User: The target is the epsilon subunit of the ATP synthase F1 sector, from Actinomycetes.

Target sequence: MASGRSLQVEVVSHEGRLWHGSAASVQIPTVDGSLGVLPGRQPLLAQLGEGAVTVTRSDEVTSFTVSGGFASVDNDYVTIVADHAIVVVQ

Starting antibody Fv, with heavy (HC) and light (LC) chains each numbered sequentially: VH: QVQLVQSGAEVKKPGASVKVSCKASGYTFTNDDINWMRQAPGQGLEWMGWIFPGNGDTTYADKFQGRVTFTLDTSISTAYMELSRLRSDDTAVYYCAREKVIGRDGPPTLDIWGQGTLVTVSS VL: DVVMTQSPLSLPVTLGQPASISCRSSQSLLNIVGNLLLHWYLQKPGQSPQLLIYLASKRFSGVPDRFSGSGSGTDFTLKISRVEAEDVGVYYCMQSYQYPYTFGQGTKLEIK

The two are predicted to dock like this:
């Protein structure tokens, strides 16, 4: 498994980068349903639905309410480019 | 006008620490990463890692993990790099640079660099 | 780590003549959205590096159109159509596809 590995995650909206850091996993609301990402996942590109992007680290969980945009996963880099994104209180 | 202004040159002895500052102006400091690089005399560039002023998170290159710490003072739009347990082969010019993200206006790379800070480690 | 290899390491050029610098990566720099995460910097004597070309082929603001970049996958080229005195310095390619970000060794361009 991808034990000991991590994802590199950034959350971006029209106003700028809202979050950048490492994570154990990311849950992404896509138009085709919720998508879970762990280290070692093959490349993918998904259209964002409306819902929460949840970034899970070993010591905390951070969530962003997003609507519209896309997510890309490539080489353990996860980029969320949202039309709108709001940090849910950490 | 966007700029990054670094602190002045330092002379240190082996075993000491150094803290280099990088003051940003002309853009929203919390929007973009600050990356740190170094360049030993007559040699190429080496990436040390980044800090994101928006949430304070960091990534350090494995080579520097455990010796380098990036910090911020967002009230004065300033990033800091501290390197501890200095050795003579840490002698280099240290640079900060802004990294913009893909999908936004401007280049998604290190577009604006500070002027550099020479750190000399000698007995 | 992604190894970036530049050639030549020293490039003497007659003023007004073209110059070409090659950069190779040890793995593809093409991401899933179709961008080549390869950038070119110029470090003029006594100065910090400055961005010339990003995403393999896009000129940074203020960079003259005599500079152009191209490439695919692992092979990248920076070209200067007519070298001017202000072009002297060390050219670096850098990859931002994965951490650690890595630079080529540099190509020192000089007027002969």
């Amino acid at each position: 498994m991808a034990s000991g590995r991590s994802l590199q995650v950034e959350v971006v909206s029209h106003e700028g980068r809202l979050w950048h850091g490492s994570a154990a996993s990311v849950q992404i609301p896509t138009v085709d349903g919720s998508l879970g990402v762990l280290p070692g996942r093959q490349p993918l590109l998904a259209q964002l639905g409306e819902g929460a992007v949840t970034v899970t680290r070993s010591d905390e969980v951070t969530s962003f309410t997003v609507s519209g945009g896309f997510a890309s996963v490539d080489n353990d880099y996860v980029t969320i480019v949202a039309d709108h994104a709001i940090v849910v209180v950490q | 006008q966007v700029q990054l202004v670094q602190s002045g040159a330092e002379v240190k002895k082996p075993g000491a620490s150094v803290k280099v500052s990088c003051k940003a102006s002309g853009y929203t400091f919390t929007n973009d990463d600050i990356n740190w690089m170094r360049q030993a005399p007559g040699q190429g560039l080496e990436w040390m890692g980044w800090i994101f002023p928006g949430n304070g998170d960091t990534t350090y290159a494995d080579k520097f993990q455990g010796r380098v710490t990036f910090t911020l003072d967002t009230s004065i739009s300033t990033a800091y790099m501290e390197l501890s347990r200095l050795r003579s082969d840490d002698t280099a010019v240290y640079y900060c640079a802004r990294e913009k993200v893909i999908g936004r206006d401007g280049p998604p790379t290190l577009d604006i660099w500070g002027q550099g800070t020479l750190v000399t480690v000698s007995s | 780590d992604v190894v970036m290899t530049q050639s030549p390491l020293s490039l003497p050029v007659t003023l007004g003549q073209p110059a070409s610098i090659s950069c190779r990566s040890s793995q593809s720099l093409l991401n899933i959205v179709g961008n080549l995460l390869l950038h070119w910097y110029l470090q003029k004597p006594g100065q910090s590096p400055q961005l010339l070309i990003y995403l393999a082929s896009k000129r940074f603001s203020g960079v003259p159109d005599r500079f152009s970049g191209s490439g695919s996958g692992t092979d990248f080229t920076l070209k200067i159509s007519r070298v001017e005195a202000e072009d002297v310095g060390v050219y670096y390619c850098m990859q931002s596809y994965q951490y650690p970000y890595t630079f080529g060794q540099g190509t020192k361009l000089e007027i002969k």

Reply: Every structure and binding effect discussed here is a computer prediction, not a measurement.

User: What does HC Asp33Asn do?

Reply: HC Asp33, in CDR-H1, forms a salt bridge with target Arg17, and both hydrogen-bonds to and rests against target His20. The variant scores far below the starting design, our template. Its placement on the target is uncertain, but asparagine keeps aspartate's shape without its charge, so the lost salt bridge is the likely cause.

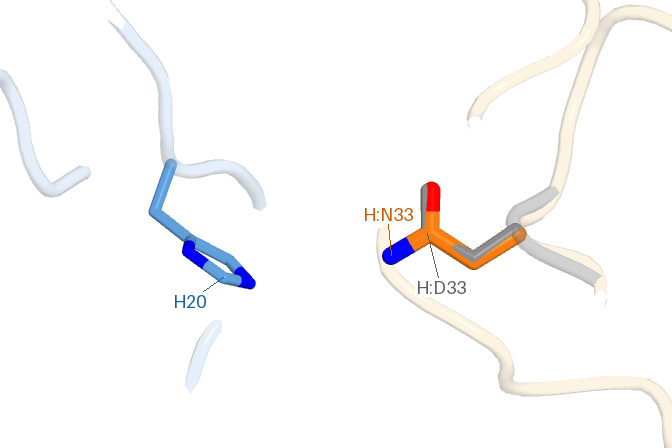
HC Asp33Asn near target His20, with the old binder overlaid on the new pose, the old side chain gray, the new one orange and the target blue. Here and below, any dashes link polar atoms that lie close in one sampled model; the text follows the consensus of the predictions, so the two can differ.

User: And histidine there, HC Asp33His?

Reply: This replaces the same partner of target Arg17 and His20, and the predicted effect is strongly negative. No reliable pose emerges. Histidine can form hydrogen bonds, but presumably cannot stand in for a negative charge opposite arginine.

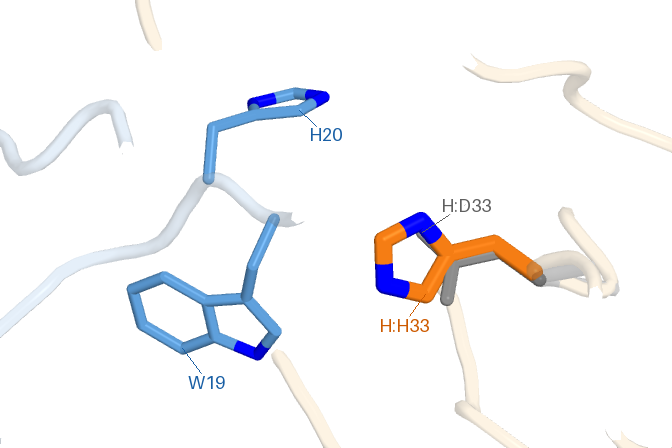
HC Asp33His in an overlay of the binders, with target Trp19 and His20.

User: What about LC Ile32Arg?

Reply: LC Ile32, in CDR-L1, lies against target Pro43, Leu44 and Asp74, and its backbone hydrogen-bonds to that aspartate. The variant ranks far lower than the template. Its contacts cannot be assigned, though a long, charged side chain probably suits the nonpolar proline and leucine poorly, even with an acid nearby.

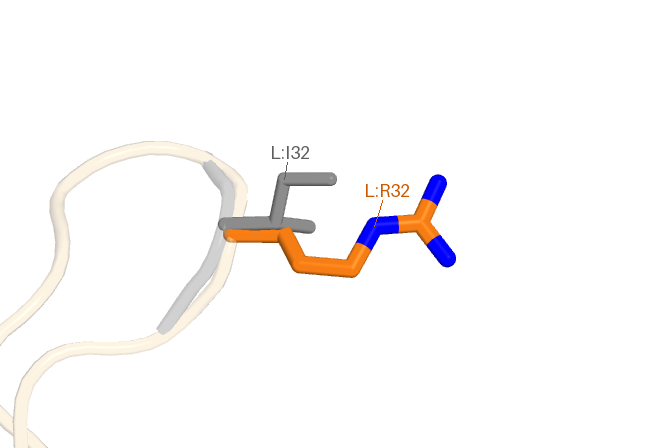
LC Ile32Arg in an overlay of the binders, with no target residue near enough to draw.

User: How does HC Arg104Asn fare?

Reply: HC Arg104, in CDR-H3, touches target Val12, His14 and Gly16 and hydrogen-bonds to the His14 backbone. The variant scores about level with the template, which stays. Asparagine makes no lasting target contact. HC Val101 also loses target Val12, while LC Gln98 loses its packing and LC Tyr99 its backbone hydrogen bond with target Tyr77. The contacts do not explain why these losses cost so little.

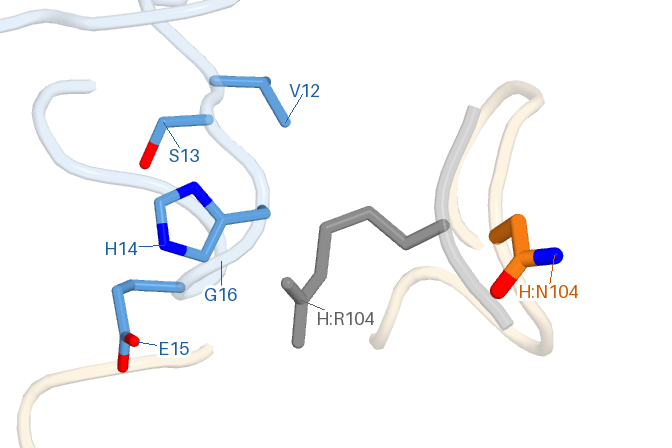
HC Arg104Asn beside the target stretch from Val12 to Gly16.

User: What happens with LC Leu30Asn?

Reply: LC Leu30 is in CDR-L1 but has no consistent contact with the target. The predicted effect is neutral, and the replacement is not kept. Asparagine finds no partner either, which may be why the change in polarity matters little.

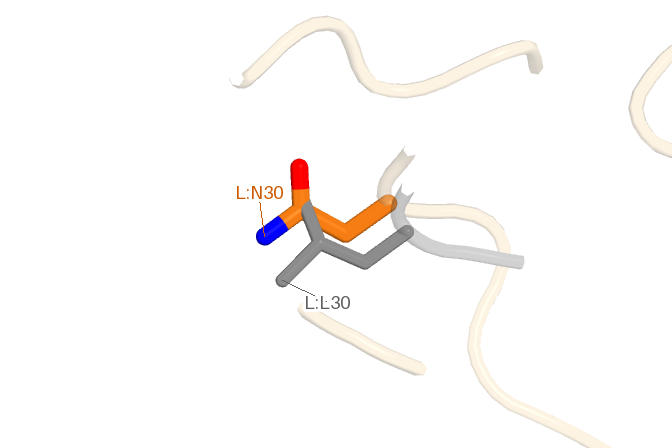
LC Leu30Asn, with no target residue close enough to show.

User: And an aromatic ring in CDR-H1, HC Asp33Tyr?

Reply: The aspartate that holds target Arg17 and His20 is removed again, and the variant is predicted to bind much worse. The model settles on no dependable arrangement. The missing charge is again a plausible reason, perhaps compounded by the ring's bulk.

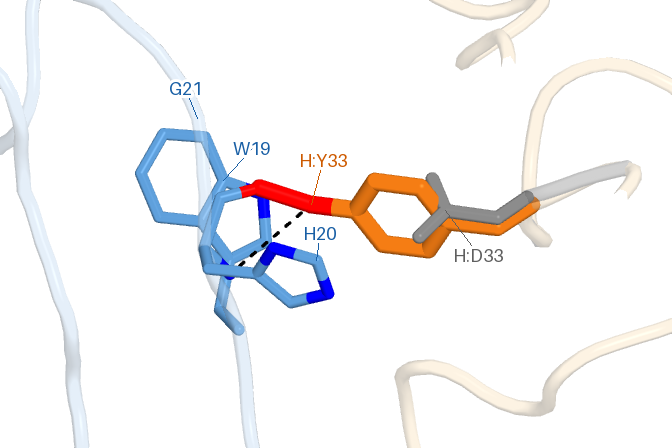
HC Asp33Tyr in an overlay of the binders, with target Trp19, His20 and Gly21.

User: What does LC Tyr97Glu give?

Reply: LC Tyr97, in CDR-L3, hydrogen-bonds to target Asp74. The variant is far inferior by the score, and its pose is unreliable. Tyrosine can donate a hydrogen bond to a carboxylate, whereas charged glutamate cannot and would probably repel it.

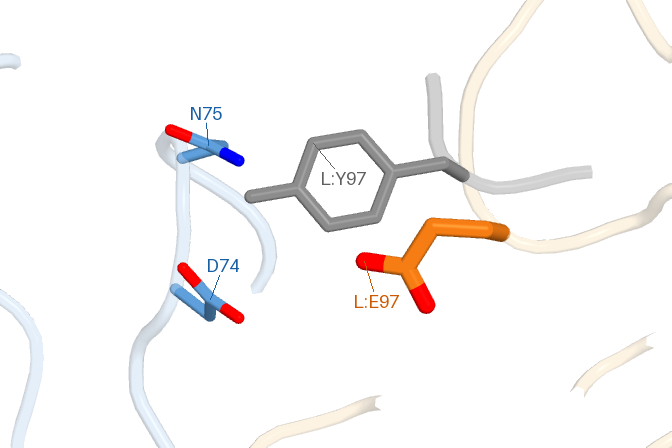
LC Tyr97Glu with target Asp74 and Asn75.

User: How about HC Val101Ile?

Reply: HC Val101, in CDR-H3, sits against target Val12 and Arg17. The variant ranks lower than the template. Isoleucine adds just one carbon, and without a trustworthy pose the contacts offer no explanation.

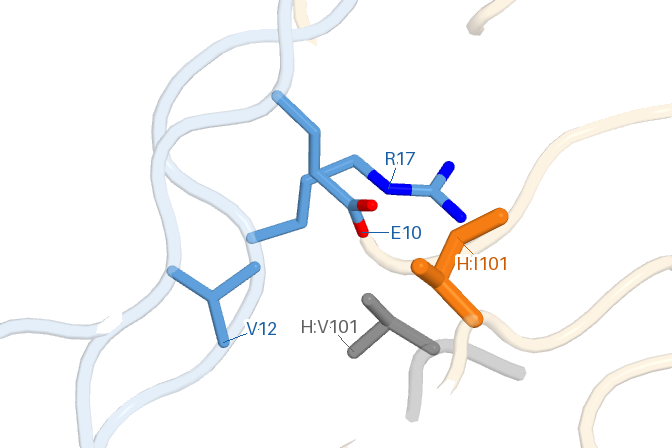
HC Val101Ile with target Glu10, Val12 and Arg17.

User: And HC Glu99Trp, in the same loop?

Reply: HC Glu99 only grazes target Arg17, yet the predicted effect is strongly negative. The binding geometry is left unresolved. The acid may help attract the arginine, or tryptophan may be too large for the loop to keep its shape.

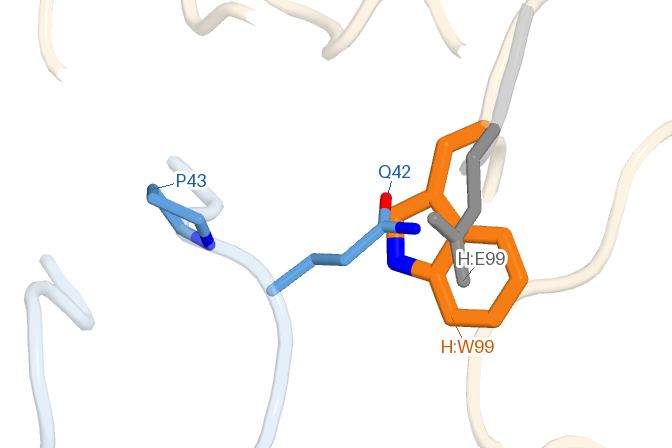
HC Glu99Trp in an overlay of the binders, with target Gln42 and Pro43.

User: What comes of HC Asn55Leu?

Reply: HC Asn55, in CDR-H2, hydrogen-bonds to the backbone of target His20. The variant scores below the template and cannot be placed with confidence. Leucine is similar in size but lacks the polar amide, so it likely forfeits that bond.

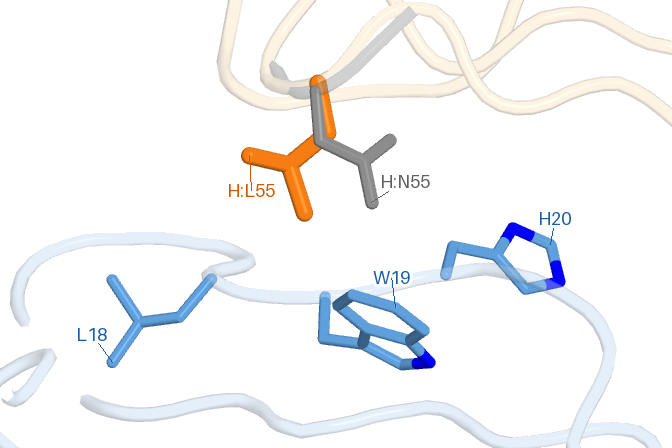
HC Asn55Leu with target Leu18, Trp19 and His20.

User: What about HC Phe52Val?

Reply: The ring of HC Phe52, in CDR-H2, lies across target Arg17, Leu18, Trp19 and His20. With valine, the design is predicted to bind far worse. Its new contacts are uncertain, but such a short side chain probably cannot cover this stretch.

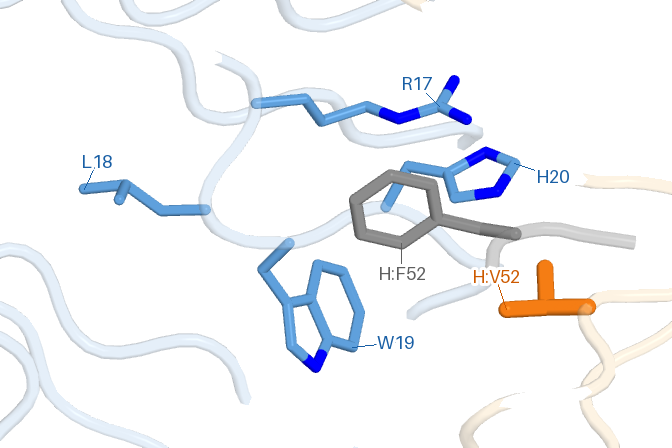
HC Phe52Val alongside target Arg17, Leu18, Trp19 and His20.

User: How does HC Asp57Asn compare?

Reply: HC Asp57, also in CDR-H2, touches target Gly21, hydrogen-bonds to the backbone of target Ser22 and forms a salt bridge with target Arg57. The variant ranks higher and becomes the template. Asparagine keeps the Gly21 contact, gives up the other two and hydrogen-bonds to the backbone of target His20. Its amide can donate to a backbone carbonyl, as aspartate cannot, and this bond to the strand may be worth more than the salt bridge.

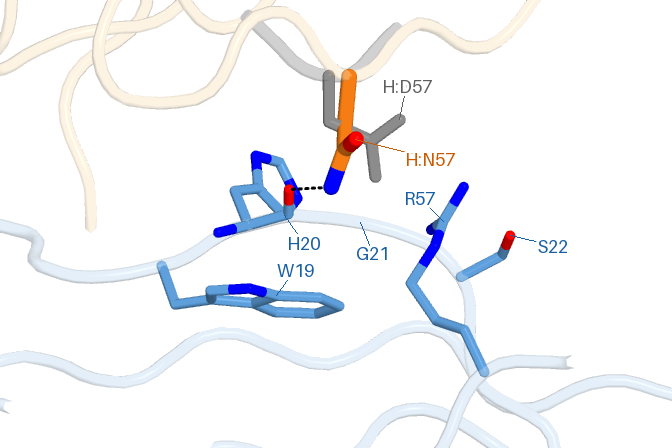
HC Asp57Asn with target Trp19, His20, Gly21, Ser22 and Arg57.

User: On that template, what does HC Phe52Tyr do?

Reply: Here HC Phe52 rests on target Arg17, Trp19 and His20. The variant is inferior by the score, so phenylalanine stays. Tyrosine retains those contacts and adds a hydrogen bond to the backbone of target Arg17, while HC Asp33 gains packing against target His20. These gains do not account for the result; burying the hydroxyl may carry a cost.

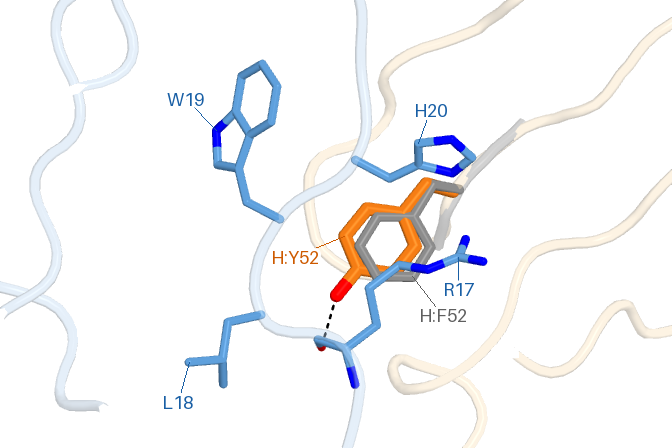
HC Phe52Tyr with target Arg17, Leu18, Trp19 and His20.

User: And LC Asn31Arg?

Reply: LC Asn31, in CDR-L1, makes only marginal contact with target Asp74. The predicted effect is positive, and the replacement joins HC Asp57Asn in the template. Arginine lies against target Asp74 and Tyr77. Its reach and its positive charge near an acid probably help, although no salt bridge is modelled.

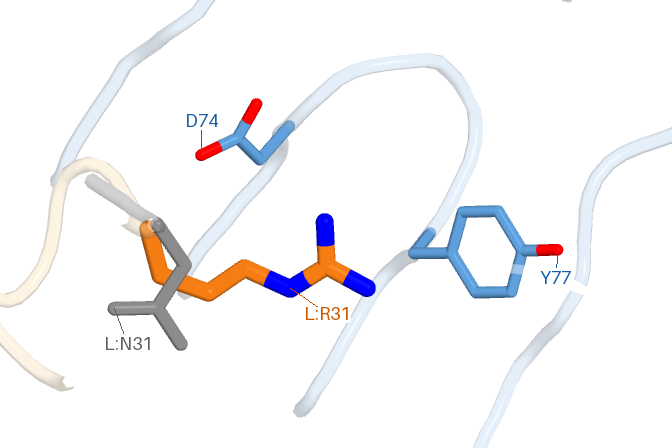
LC Asn31Arg with target Asp74 and Tyr77.

User: What happens with HC Pro108Ser?

Reply: HC Pro108, in CDR-H3, has no regular partner on the target. The variant scores above the template and takes its place. Serine hydrogen-bonds to target Arg17, while HC Asn31 loses a hydrogen bond to the backbone of target Glu15. The new bond may outweigh that loss, and removing proline's rigid ring could also let the loop adjust.

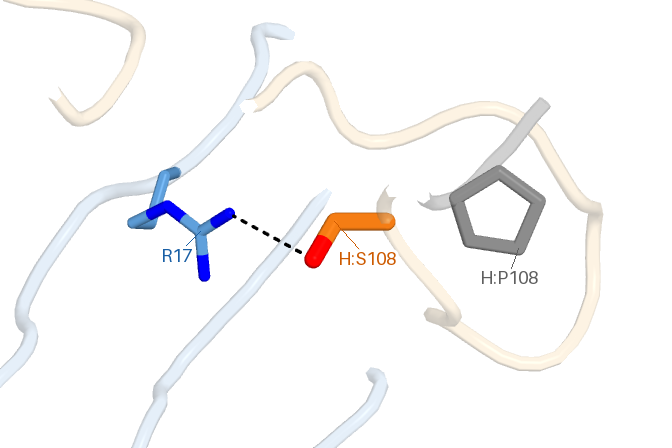
HC Pro108Ser with target Arg17.

User: How does HC Val101Ile fare in this background?

Reply: HC Val101 now contacts only target Arg17. The variant ranks about the same as the template, so valine remains. Isoleucine reaches target Val12 as well as Arg17, and HC Asn31 regains its bond to the backbone of target Glu15, with no net predicted benefit. The same replacement ranks lower on the starting design, which suggests that its effect depends on the surrounding residues.

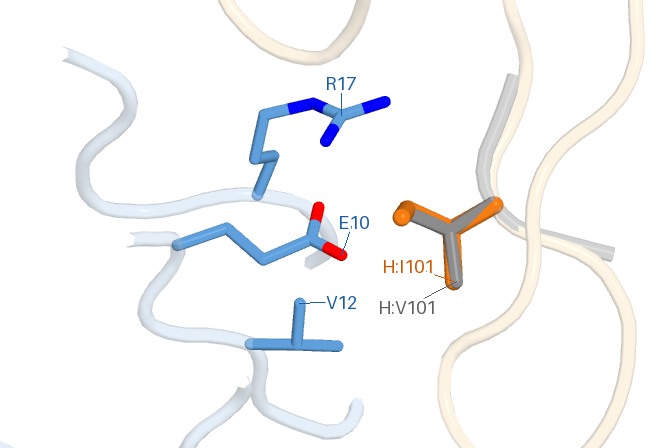
HC Val101Ile, shown with target Glu10, Val12 and Arg17.

User: What about HC Asp33Ser?

Reply: In this template HC Asp33 has its salt bridge with target Arg17 and its hydrogen bond to target His20. The variant is predicted to bind worse and is not kept. Serine preserves the hydrogen bond but not the salt bridge, and LC Ile32 no longer rests against target Asp74. Every replacement tried here removes the negative charge and ranks lower, which points to the charge as the important feature.

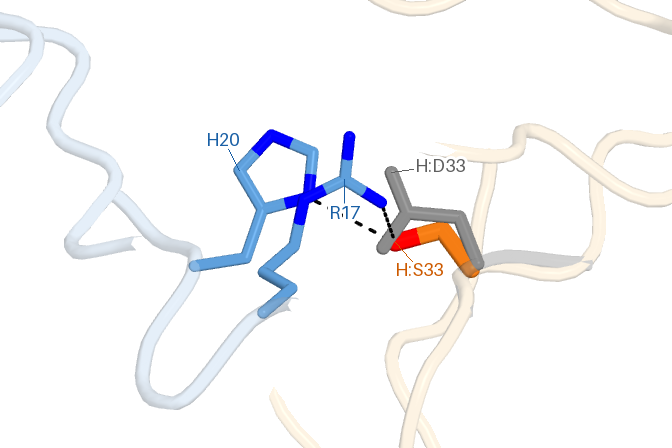
HC Asp33Ser with target Arg17 and His20.

User: Which design is best overall?

Reply: The one carrying HC Asp57Asn + HC Pro108Ser + LC Asn31Arg, which ranks far higher than the start and has a confidently predicted interface.

Its sequence: VH: QVQLVQSGAEVKKPGASVKVSCKASGYTFTNDDINWMRQAPGQGLEWMGWIFPGNGNTTYADKFQGRVTFTLDTSISTAYMELSRLRSDDTAVYYCAREKVIGRDGPSTLDIWGQGTLVTVSS VL: DVVMTQSPLSLPVTLGQPASISCRSSQSLLRIVGNLLLHWYLQKPGQSPQLLIYLASKRFSGVPDRFSGSGSGTDFTLKISRVEAEDVGVYYCMQSYQYPYTFGQGTKLEIK

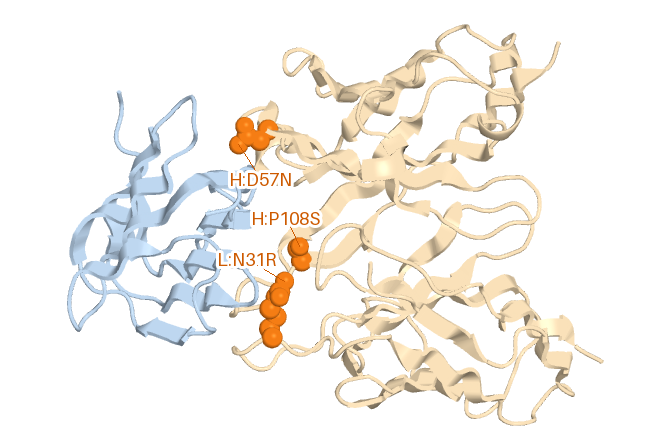
The whole final complex, with the target pale blue, the binder pale orange and the side chains of HC Asp57Asn + HC Pro108Ser + LC Asn31Arg as orange spheres.

User: So what does this target want from a binder?

Reply: The predictions favor engaging two patches. At the first, target Arg17 to Gly21, they favor an acid at HC 33 to pair with the arginine, a small hydroxyl at HC 108 to hydrogen-bond to it, and phenylalanine at HC 52 to cover the stretch. Asparagines at HC 55 and 57 suit the backbone of target His20. HC Trp50 also rests on that histidine, though no variant tests it.

At the second, around target Pro43, Leu44, Asp74 and Tyr77, they favor nonpolar isoleucine at LC 32, a long, positive arginine at LC 31 and a hydrogen-bonding tyrosine at LC 97. LC Gln98 and Tyr99, both untested, add contacts with target Tyr77.

The predictions argue against removing the charge at HC 33, shrinking or hydroxylating HC Phe52, and placing leucine at HC 55, tryptophan at HC 99, arginine at LC 32 or glutamate at LC 97. Isoleucine at HC 101 offers no predicted gain over valine, while HC 104 and LC 30 each tolerate asparagine.